Target, Protein Smf from Geodia barretti: MTTSTDQAKYWVAFNRISTIGRARFAILESYFGDLETAWRAGSSDLAAAGLDQRSVRAIVSRRPSISPDAEWERLEKLGIDAITVRDPAYPSLLREVYDYPPVLYVKAQYPA

Starting binder: MSKSRAERIEELFRDFLEAARKNPGAKLKVYASQPGFDEDEWDEPSPEMLIAAKLLMEEFKKKLNR

In silico complex, binder last:
């Protein structure tokens, strides 16, 4: 199963929030079904999902300054591809590391 | 009818593999943190991310199943 483009930008957006790592991505996915829904959730629903209060506050305080569409457009302008842990391209061995990164940012660099 | 994200990722790796065979200077840079507005955040990848880049290429080669 591959993260769709419509969903990948919410992975990128949540990844801007330093307290949100693999465990909290999993909590959000499990409770809300997708990260777009999680991105729109209020603080009470985020807490009900099982997030600690520090994480809830981090999301609520940071998301007004983070636009998923703008984050995605910036990556595109820089020639950067985002690969989520749900993408088939994500290395299976890396998934086995305890604190695997939920999103990998990839850029090919070619000599001039 | 734009290309899907999966197709764009596959194209990236296919193009890179082809270029890397011809040009040893080609590099696949991988980061776990989103690059900021400052290019300093695109400093040399950590040792862990160098390994991740190798694993990404190996995973893609398995998908080609050649």
């Amino acid at each position: 199963m591959t993260t769709s483009t419509d969903q990948a930008k919410y992975w990128v957006a949540f990844n801007r929030i330093s307290t949100i790592g693999r465990a909290r991505f999993a909590i959000l996915e499990s409770y809300f079904g997708d990260l777009e829904t999680a991105w729109r959730a209020g603080s009470s629903d985020l807490a009900a999902a099982g997030l600690d209060q520090r994480s809830v506050r981090a999301i609520v305080s940071r998301r007004p300054s983070i636009s998923p569409d703008a984050e995605w457009e910036r990556l595109e302008k820089l020639g950067i591809d985002a690969i989520t842990v749900r993408d088939p391209a994500y290395p299976s061995l890396l998934r086995e590391v305890y604190d695997y990164p939920p999103v990998l940012y990839v850029k090919a660099q070619y000599p001039a | 009818m734009s290309k899907s994200r999966a197709e764009r990722i596959e194209e990236l790796f296919r193009d890179f593999l082809e270029a890397a065979r011809k040009n040893p200077g080609a590099k696949l840079k991988v980061y776990a943190s989103q690059p900021g507005f400052d290019e300093d955040e695109w400093d040399e990848p950590s040792p862990e991310m160098l390994i991740a880049a190798k694993l990404l290429m190996e995973e893609f080669k398995k998908k080609l199943n050649r």

All structures and effects described here are predictions from a structural model, and none has been measured.

## Variant 1: strand and second helix

With V30Y/M49Y, affinity for the target will probably fall sharply. In the starting design, which is the current lead, the binder's strand residue V30 rests against target L104 and V106, while M49 in its second helix also meets L104. The variant cannot be placed reliably on the target. Two bulky tyrosines may crowd this hydrophobic patch, though their effects cannot be separated.

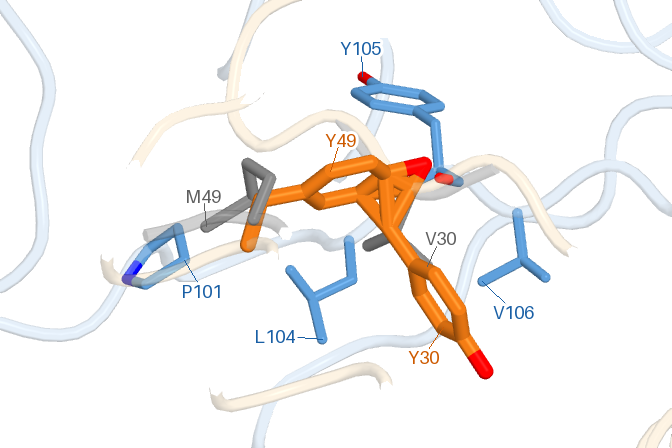
V30Y/M49Y near target L104 and V106, with old side chains gray, new ones orange and target residues blue. These views use one predicted model apiece and draw its polar contacts as dashes; only those that persist from model to model count as bonds in the text.

## Variant 2: a loop aromatic

F37Y likely gives a tighter binder and becomes the current lead. This binder loop position lies against target R74 with either ring, and binder R5 loses a contact with target T5. An aromatic face suits arginine's flat, charged end, and the added hydroxyl may suit the polar surroundings, but no new contact explains the gain.

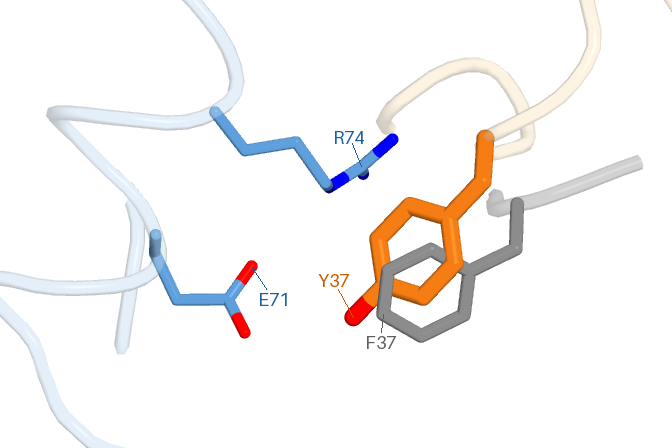
F37Y beside target E71 and R74.

## Variant 3: the strand

Once K29V is made, the predicted interaction is weakened, so the current lead stands. Valine keeps the binder strand's backbone hydrogen bond to target K107 and adds contact with Q109. Elsewhere, binder Y37 reaches target R16, but binder E39 loses its salt bridge to K107. Valine usually suits strands, and these mixed changes offer no clear reason for the decline.

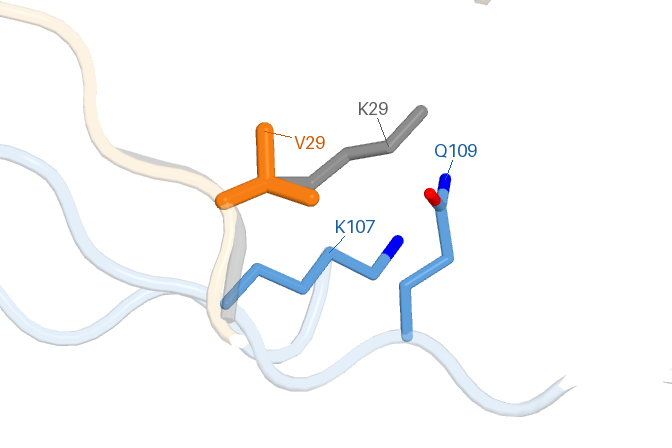
K29V with target K107 and Q109.

## Variant 4: strand, loop and second helix

The predicted affinity conferred by L28M/A32L/M49S trails that of the current lead. On the binder's strand, M28 keeps target A108 but trades V106 for K107. In the following loop, L32 still meets target P101 but lacks alanine's backbone hydrogen bond to N15. In the second helix, the small, polar S49 gives up methionine's contact with target L104. Thinner coverage of the hydrophobic target strand is a plausible cause.

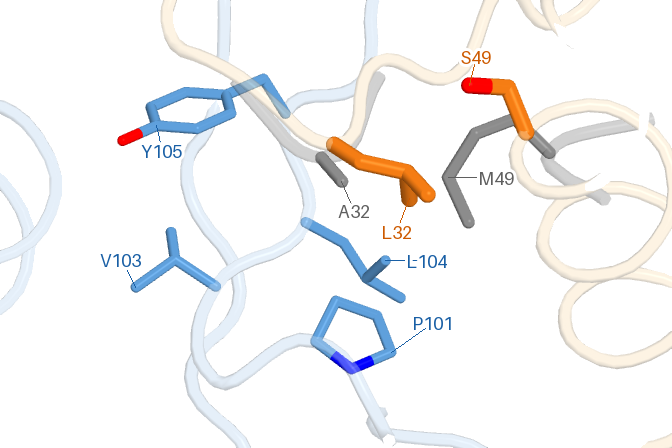
A32L/M49S near target P101, V103, L104 and Y105.

## Variant 5: first helix and loop

In this model, R5M/F13W/W42E appears to leave the binder far worse at binding. In the current lead's first helix, R5 forms a salt bridge with target D87, hydrogen-bonds to the backbone of T3 and A82, and lies against A8 and W72. Binder F13 covers target I83, and loop residue W42 covers L78, I80 and K107. No dependable complex emerges for the variant. Losing arginine's charge, enlarging F13 or putting an acid against hydrophobic residues could each be responsible.

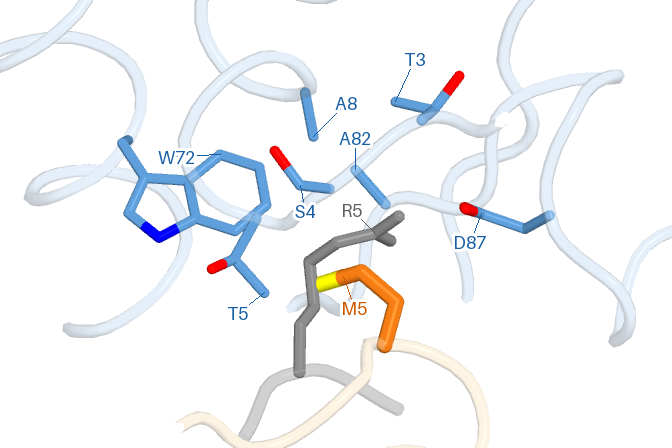
R5M among target T3, A8, W72, A82 and D87.

## Variant 6: first helix, strand and loop

With R5H/L28F/Q34Y, affinity will probably drop below the current lead's. Binder H5 keeps many of arginine's neighbors, but its link to target D87 becomes a hydrogen bond, probably a weaker substitute for the salt bridge. Binder F28 meets target V106 and A108 as leucine does. In the binder's loop, Y34 keeps target Y105 and gains R16 but gives up L75 and glutamine's hydrogen bond to E71. Nearby A32 and P35 lose contacts too, so the blame cannot be assigned.

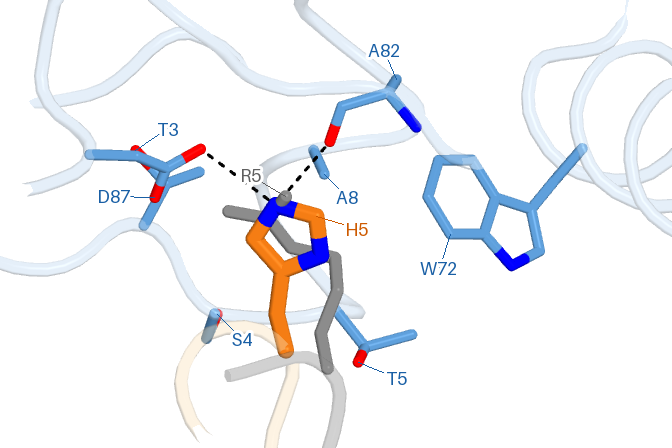
R5H among target T5, A8, W72, A82 and D87.

## Variant 7: early in the first helix

A6Q likely binds on par with the current lead and is not kept. Like alanine, the binder's glutamine touches target T2, and its longer polar side chain adds a hydrogen bond to D87. That bond may earn little because it must compete with water.

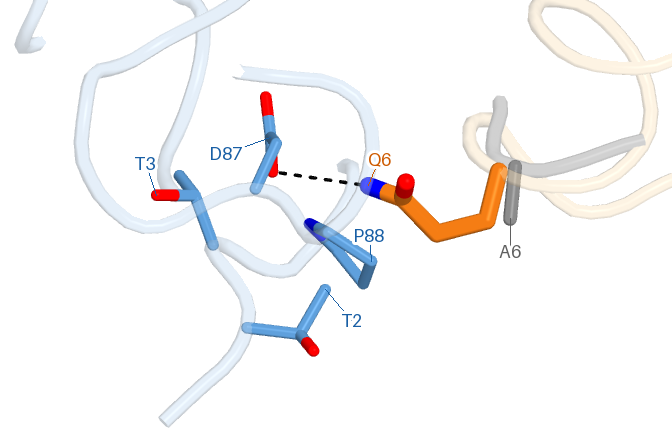
A6Q near target T2 and D87.

## Variant 8: the second helix

Once L56N/E59L is made, the modelled interaction is severely undermined. In the current lead, binder L56 sits against target P91 and L104, and E59 also touches P91. The model finds no convincing placement for the variant. A polar asparagine is a poor match for that nonpolar surface, which makes L56N a reasonable suspect, although E59L may contribute.

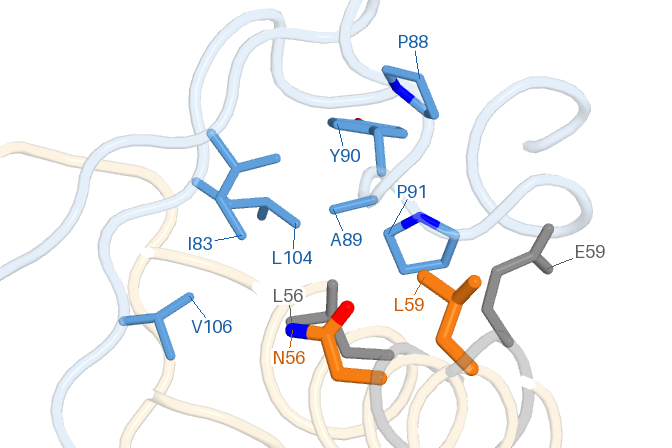
L56N/E59L near target P91 and L104.

## Variant 9: along the first helix

The predicted affinity conferred by I9R roughly equals that of the current lead, which stays. Binder I9 rests on target I83. Arginine preserves that contact, reaches A89, forms salt bridges with D81 and D87, and hydrogen-bonds to the A82 backbone. Meanwhile, binder R5 and A6 let go of target T3 and T2. Those losses, or the cost of stripping water from charged groups, may cancel the benefit.

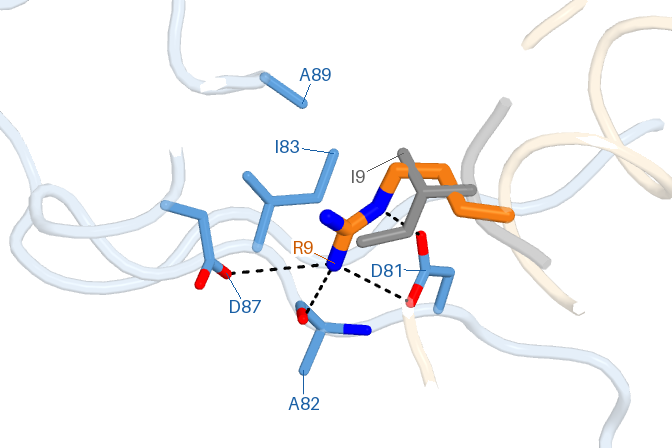
I9R with target D81, A82, I83, D87 and A89.

## Variant 10: a pair in the first helix

In this model, R5H/L12V appears to bind less well than the current lead. Binder H5 again exchanges the salt bridge to target D87 for a hydrogen bond, and it loses T3. Binder L12 reaches target D81 and V106, whereas the shorter valine only grazes D81. Both substitutions shorten a side chain that makes contact, so either could matter.

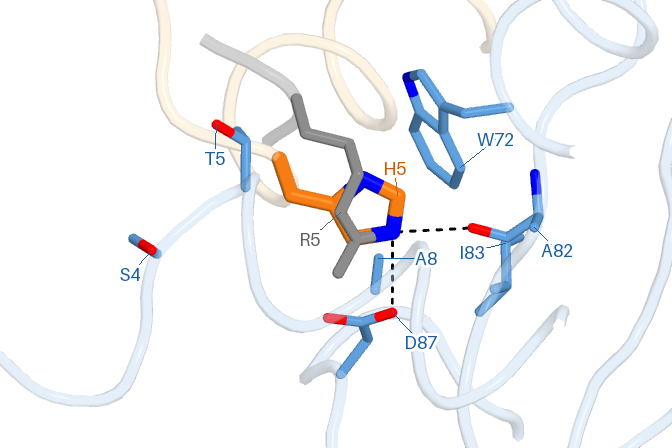
R5H among target T5, A8, W72, A82 and D87.

## Variant 11: entering the strand

With A26S/K29L, affinity will probably increase, and both substitutions join the current lead. Binder S26, in the loop before the strand, remains against target Y110. Binder L29 keeps the backbone hydrogen bond to target K107 and adds packing against Q109. Valine makes that contact too and fares worse, so the contact alone is no explanation. Leucine's longer shape may fit better, or serine may supply the gain.

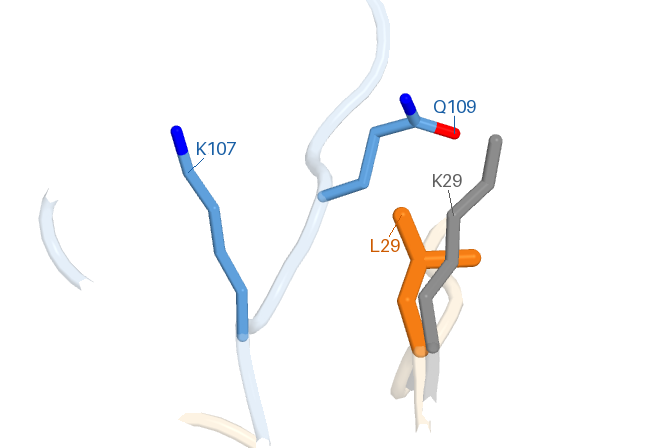
K29L with target K107 and Q109.

## Variant 12: first helix and strand

R5M/F16M/Y31V likely binds far more loosely than the current lead, and its position on the target is uncertain. In the first helix, methionines replace both binder R5, with its bonds to target T3, A82 and D87, and the F16 ring that meets target Y110. Binder Y31 pairs with target Y105 through its backbone, which valine could also do in principle. R5M recurs in a poor variant, but again with company.

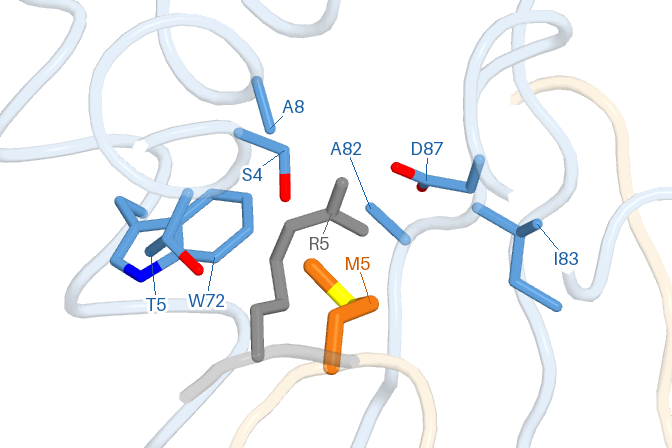
R5M near target T5, W72, A82 and D87.

## Variant 13: both helices

Once R5E/A52S is made, the predicted interaction is greatly weakened, with no trustworthy bound arrangement. Binder A52, in the second helix, only brushes target P91 and L94, so serine there looks like the milder change. R5E puts a negative charge where the binder's arginine pairs with target D87. Repulsion is a likely cause, though it is not tested alone.

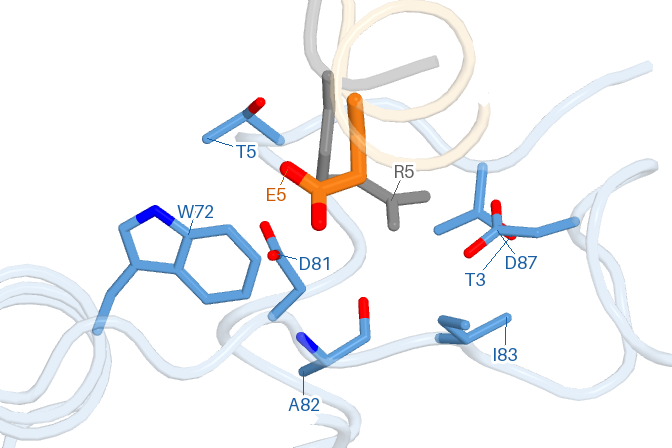
R5E near target T3, W72, A82 and D87.

## Variant 14: the loop after the strand

The predicted affinity conferred by S33E/Q34Y/E39P exceeds that of the current lead, and all three are carried forward. Binder E33, like serine, makes only glancing contact. Binder Y34 gives up the hydrogen bond to target E71, but its broad ring keeps R16, R74, L75 and Y105 and adds L78. Binder P39 trades a salt bridge with target K107 for contact with L78 as well.

Covering this leucine, perhaps with a loop stiffened by proline, may outweigh the lost polar bonds. Q34Y also appears in the weaker variant 6, so the credit belongs to the combination.

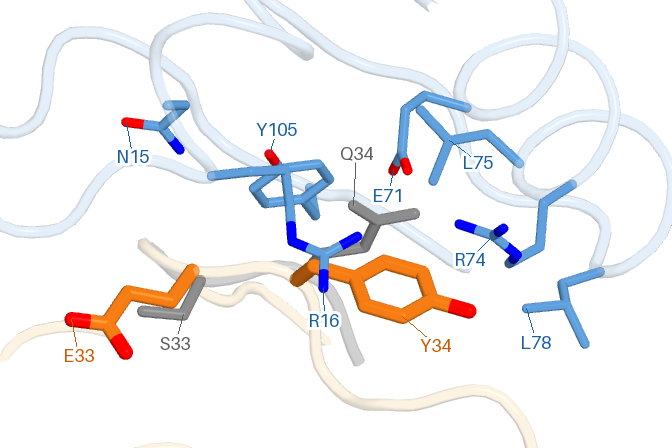
S33E/Q34Y near target N15, R16, R74, L75, L78 and Y105.

## Variant 15: just before the strand

In this model, S26Y appears to leave the binder much worse at binding than the current lead. The binder's new tyrosine keeps target Y110 and reaches P111, but binder F16 and A19 lose Y110, and N23 loses P111. The large ring seems to displace its neighbors, whereas alanine or serine leaves them room.

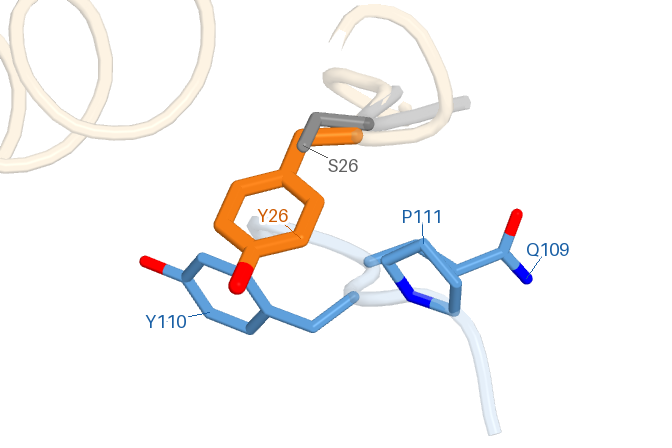
S26Y with target Q109, Y110 and P111.

## Variant 16: across the first helix

With R5Q/F13A/F16Y, affinity will probably fall far below the current lead's, and the model cannot settle how the variant binds. At binder position 5, glutamine can hydrogen-bond but cannot form a salt bridge with target D87. F13A removes the ring covering target I83, while F16Y adds a hydroxyl to the ring beside target Y110. Losing a charge pair and hydrophobic cover together plausibly loosens the helix.

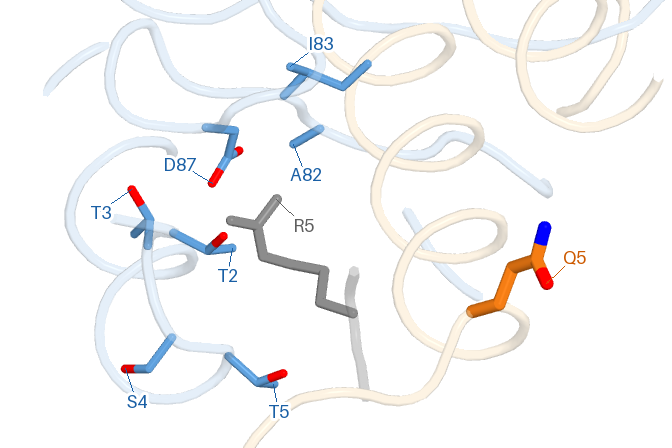
R5Q, overlaid on the current lead's pose, near target T3, A82 and D87.

## Variant 17: neighbors on the strand

L28V/L29A likely binds much more loosely than the current lead and yields no reliable complex. Binder L28 normally rests on target V106 and A108, and L29 on Q109. Both replacements can still make backbone hydrogen bonds, which suggests that the paired strands also depend on side chains long enough to pack.

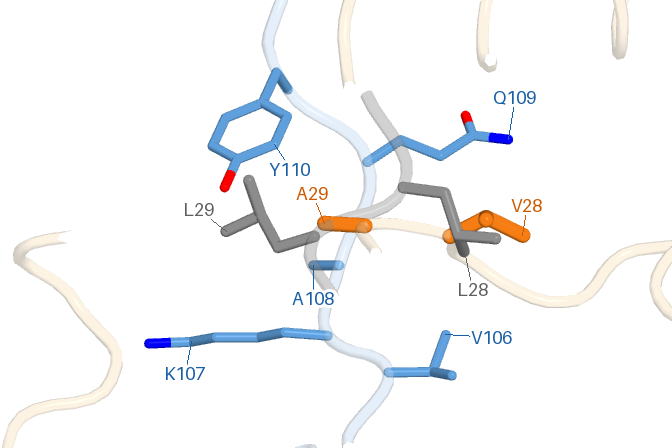
L28V/L29A along target V106, K107, A108 and Q109.

## Variant 18: the middle of the strand

Once L29F is made, the predicted interaction is sharply weakened, and the current lead stands. Binder F29 retains both the backbone bond to target K107 and the contact with Q109. Farther away, binder Y34 loses target L78 and binder M49 loses L104. The rigid ring may shift the binder's seating, but the local contacts do not explain so large a drop.

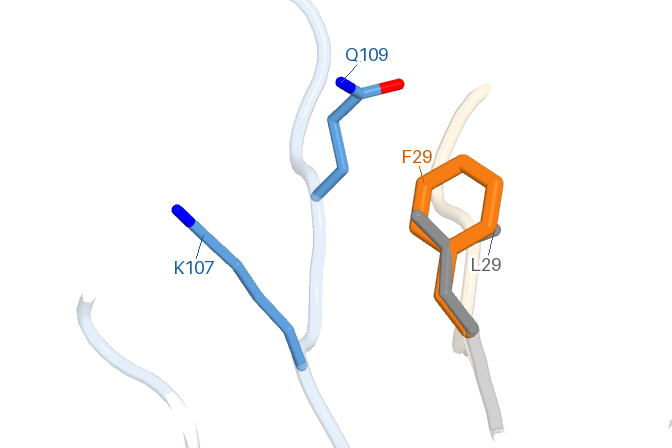
L29F with target K107 and Q109.

## What the predictions favor

The best design overall is variant 14, which carries A26S/K29L/S33E/Q34Y/F37Y/E39P and is predicted, with a confidently modelled interface, to bind far better than the starting design.

Final binder: MSKSRAERIEELFRDFLEAARKNPGSKLLVYAEYPGYDPDEWDEPSPEMLIAAKLLMEEFKKKLNR

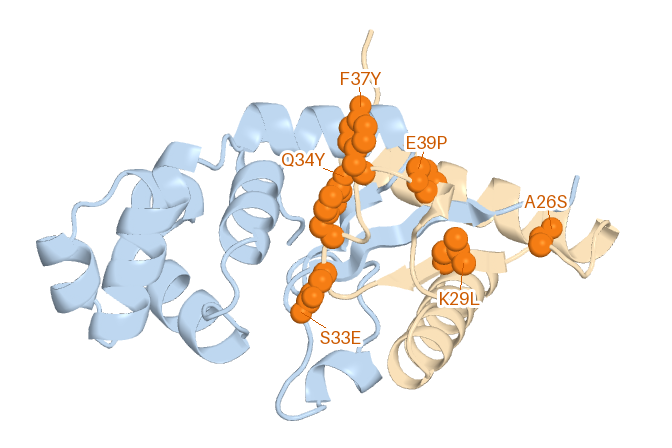
The final complex, with the target pale blue, the binder pale orange and side chains that differ from the start as orange spheres.

The predictions favor a binder strand, residues 27 to 31, paired with target Y105, K107 and Q109. Medium-sized nonpolar side chains suit it: L28 and V30 cover target L104, V106 and A108, while leucine is the best-supported choice at position 29. Binder position 26 should stay small, leaving F16 and A19 room against target Y110.

In the binder's first helix, arginine is favored at position 5, facing target D87 and nearby backbone groups. Every variant replacing it fares worse, although each carries other changes. Binder I9 and F13 cover target I83, and L12 reaches D81. In the second helix, M49, L55 and L56 provide hydrophobic cover around target P91, L93 and L104.

The binder's loop does best with tyrosines at 34 and 37 against target R74, alongside E33 and P39, with Y34 and P39 covering target L78 and W42 covering I80.

The predictions argue against bulky rings at binder positions 26 and 29 and, less directly, against tyrosines at 30 and 49 together, shortened strand side chains, or polar residues at 49, 56 and 42. Extra polar bonds to target D81 and D87, from binder position 6 or 9, bring no predicted advantage.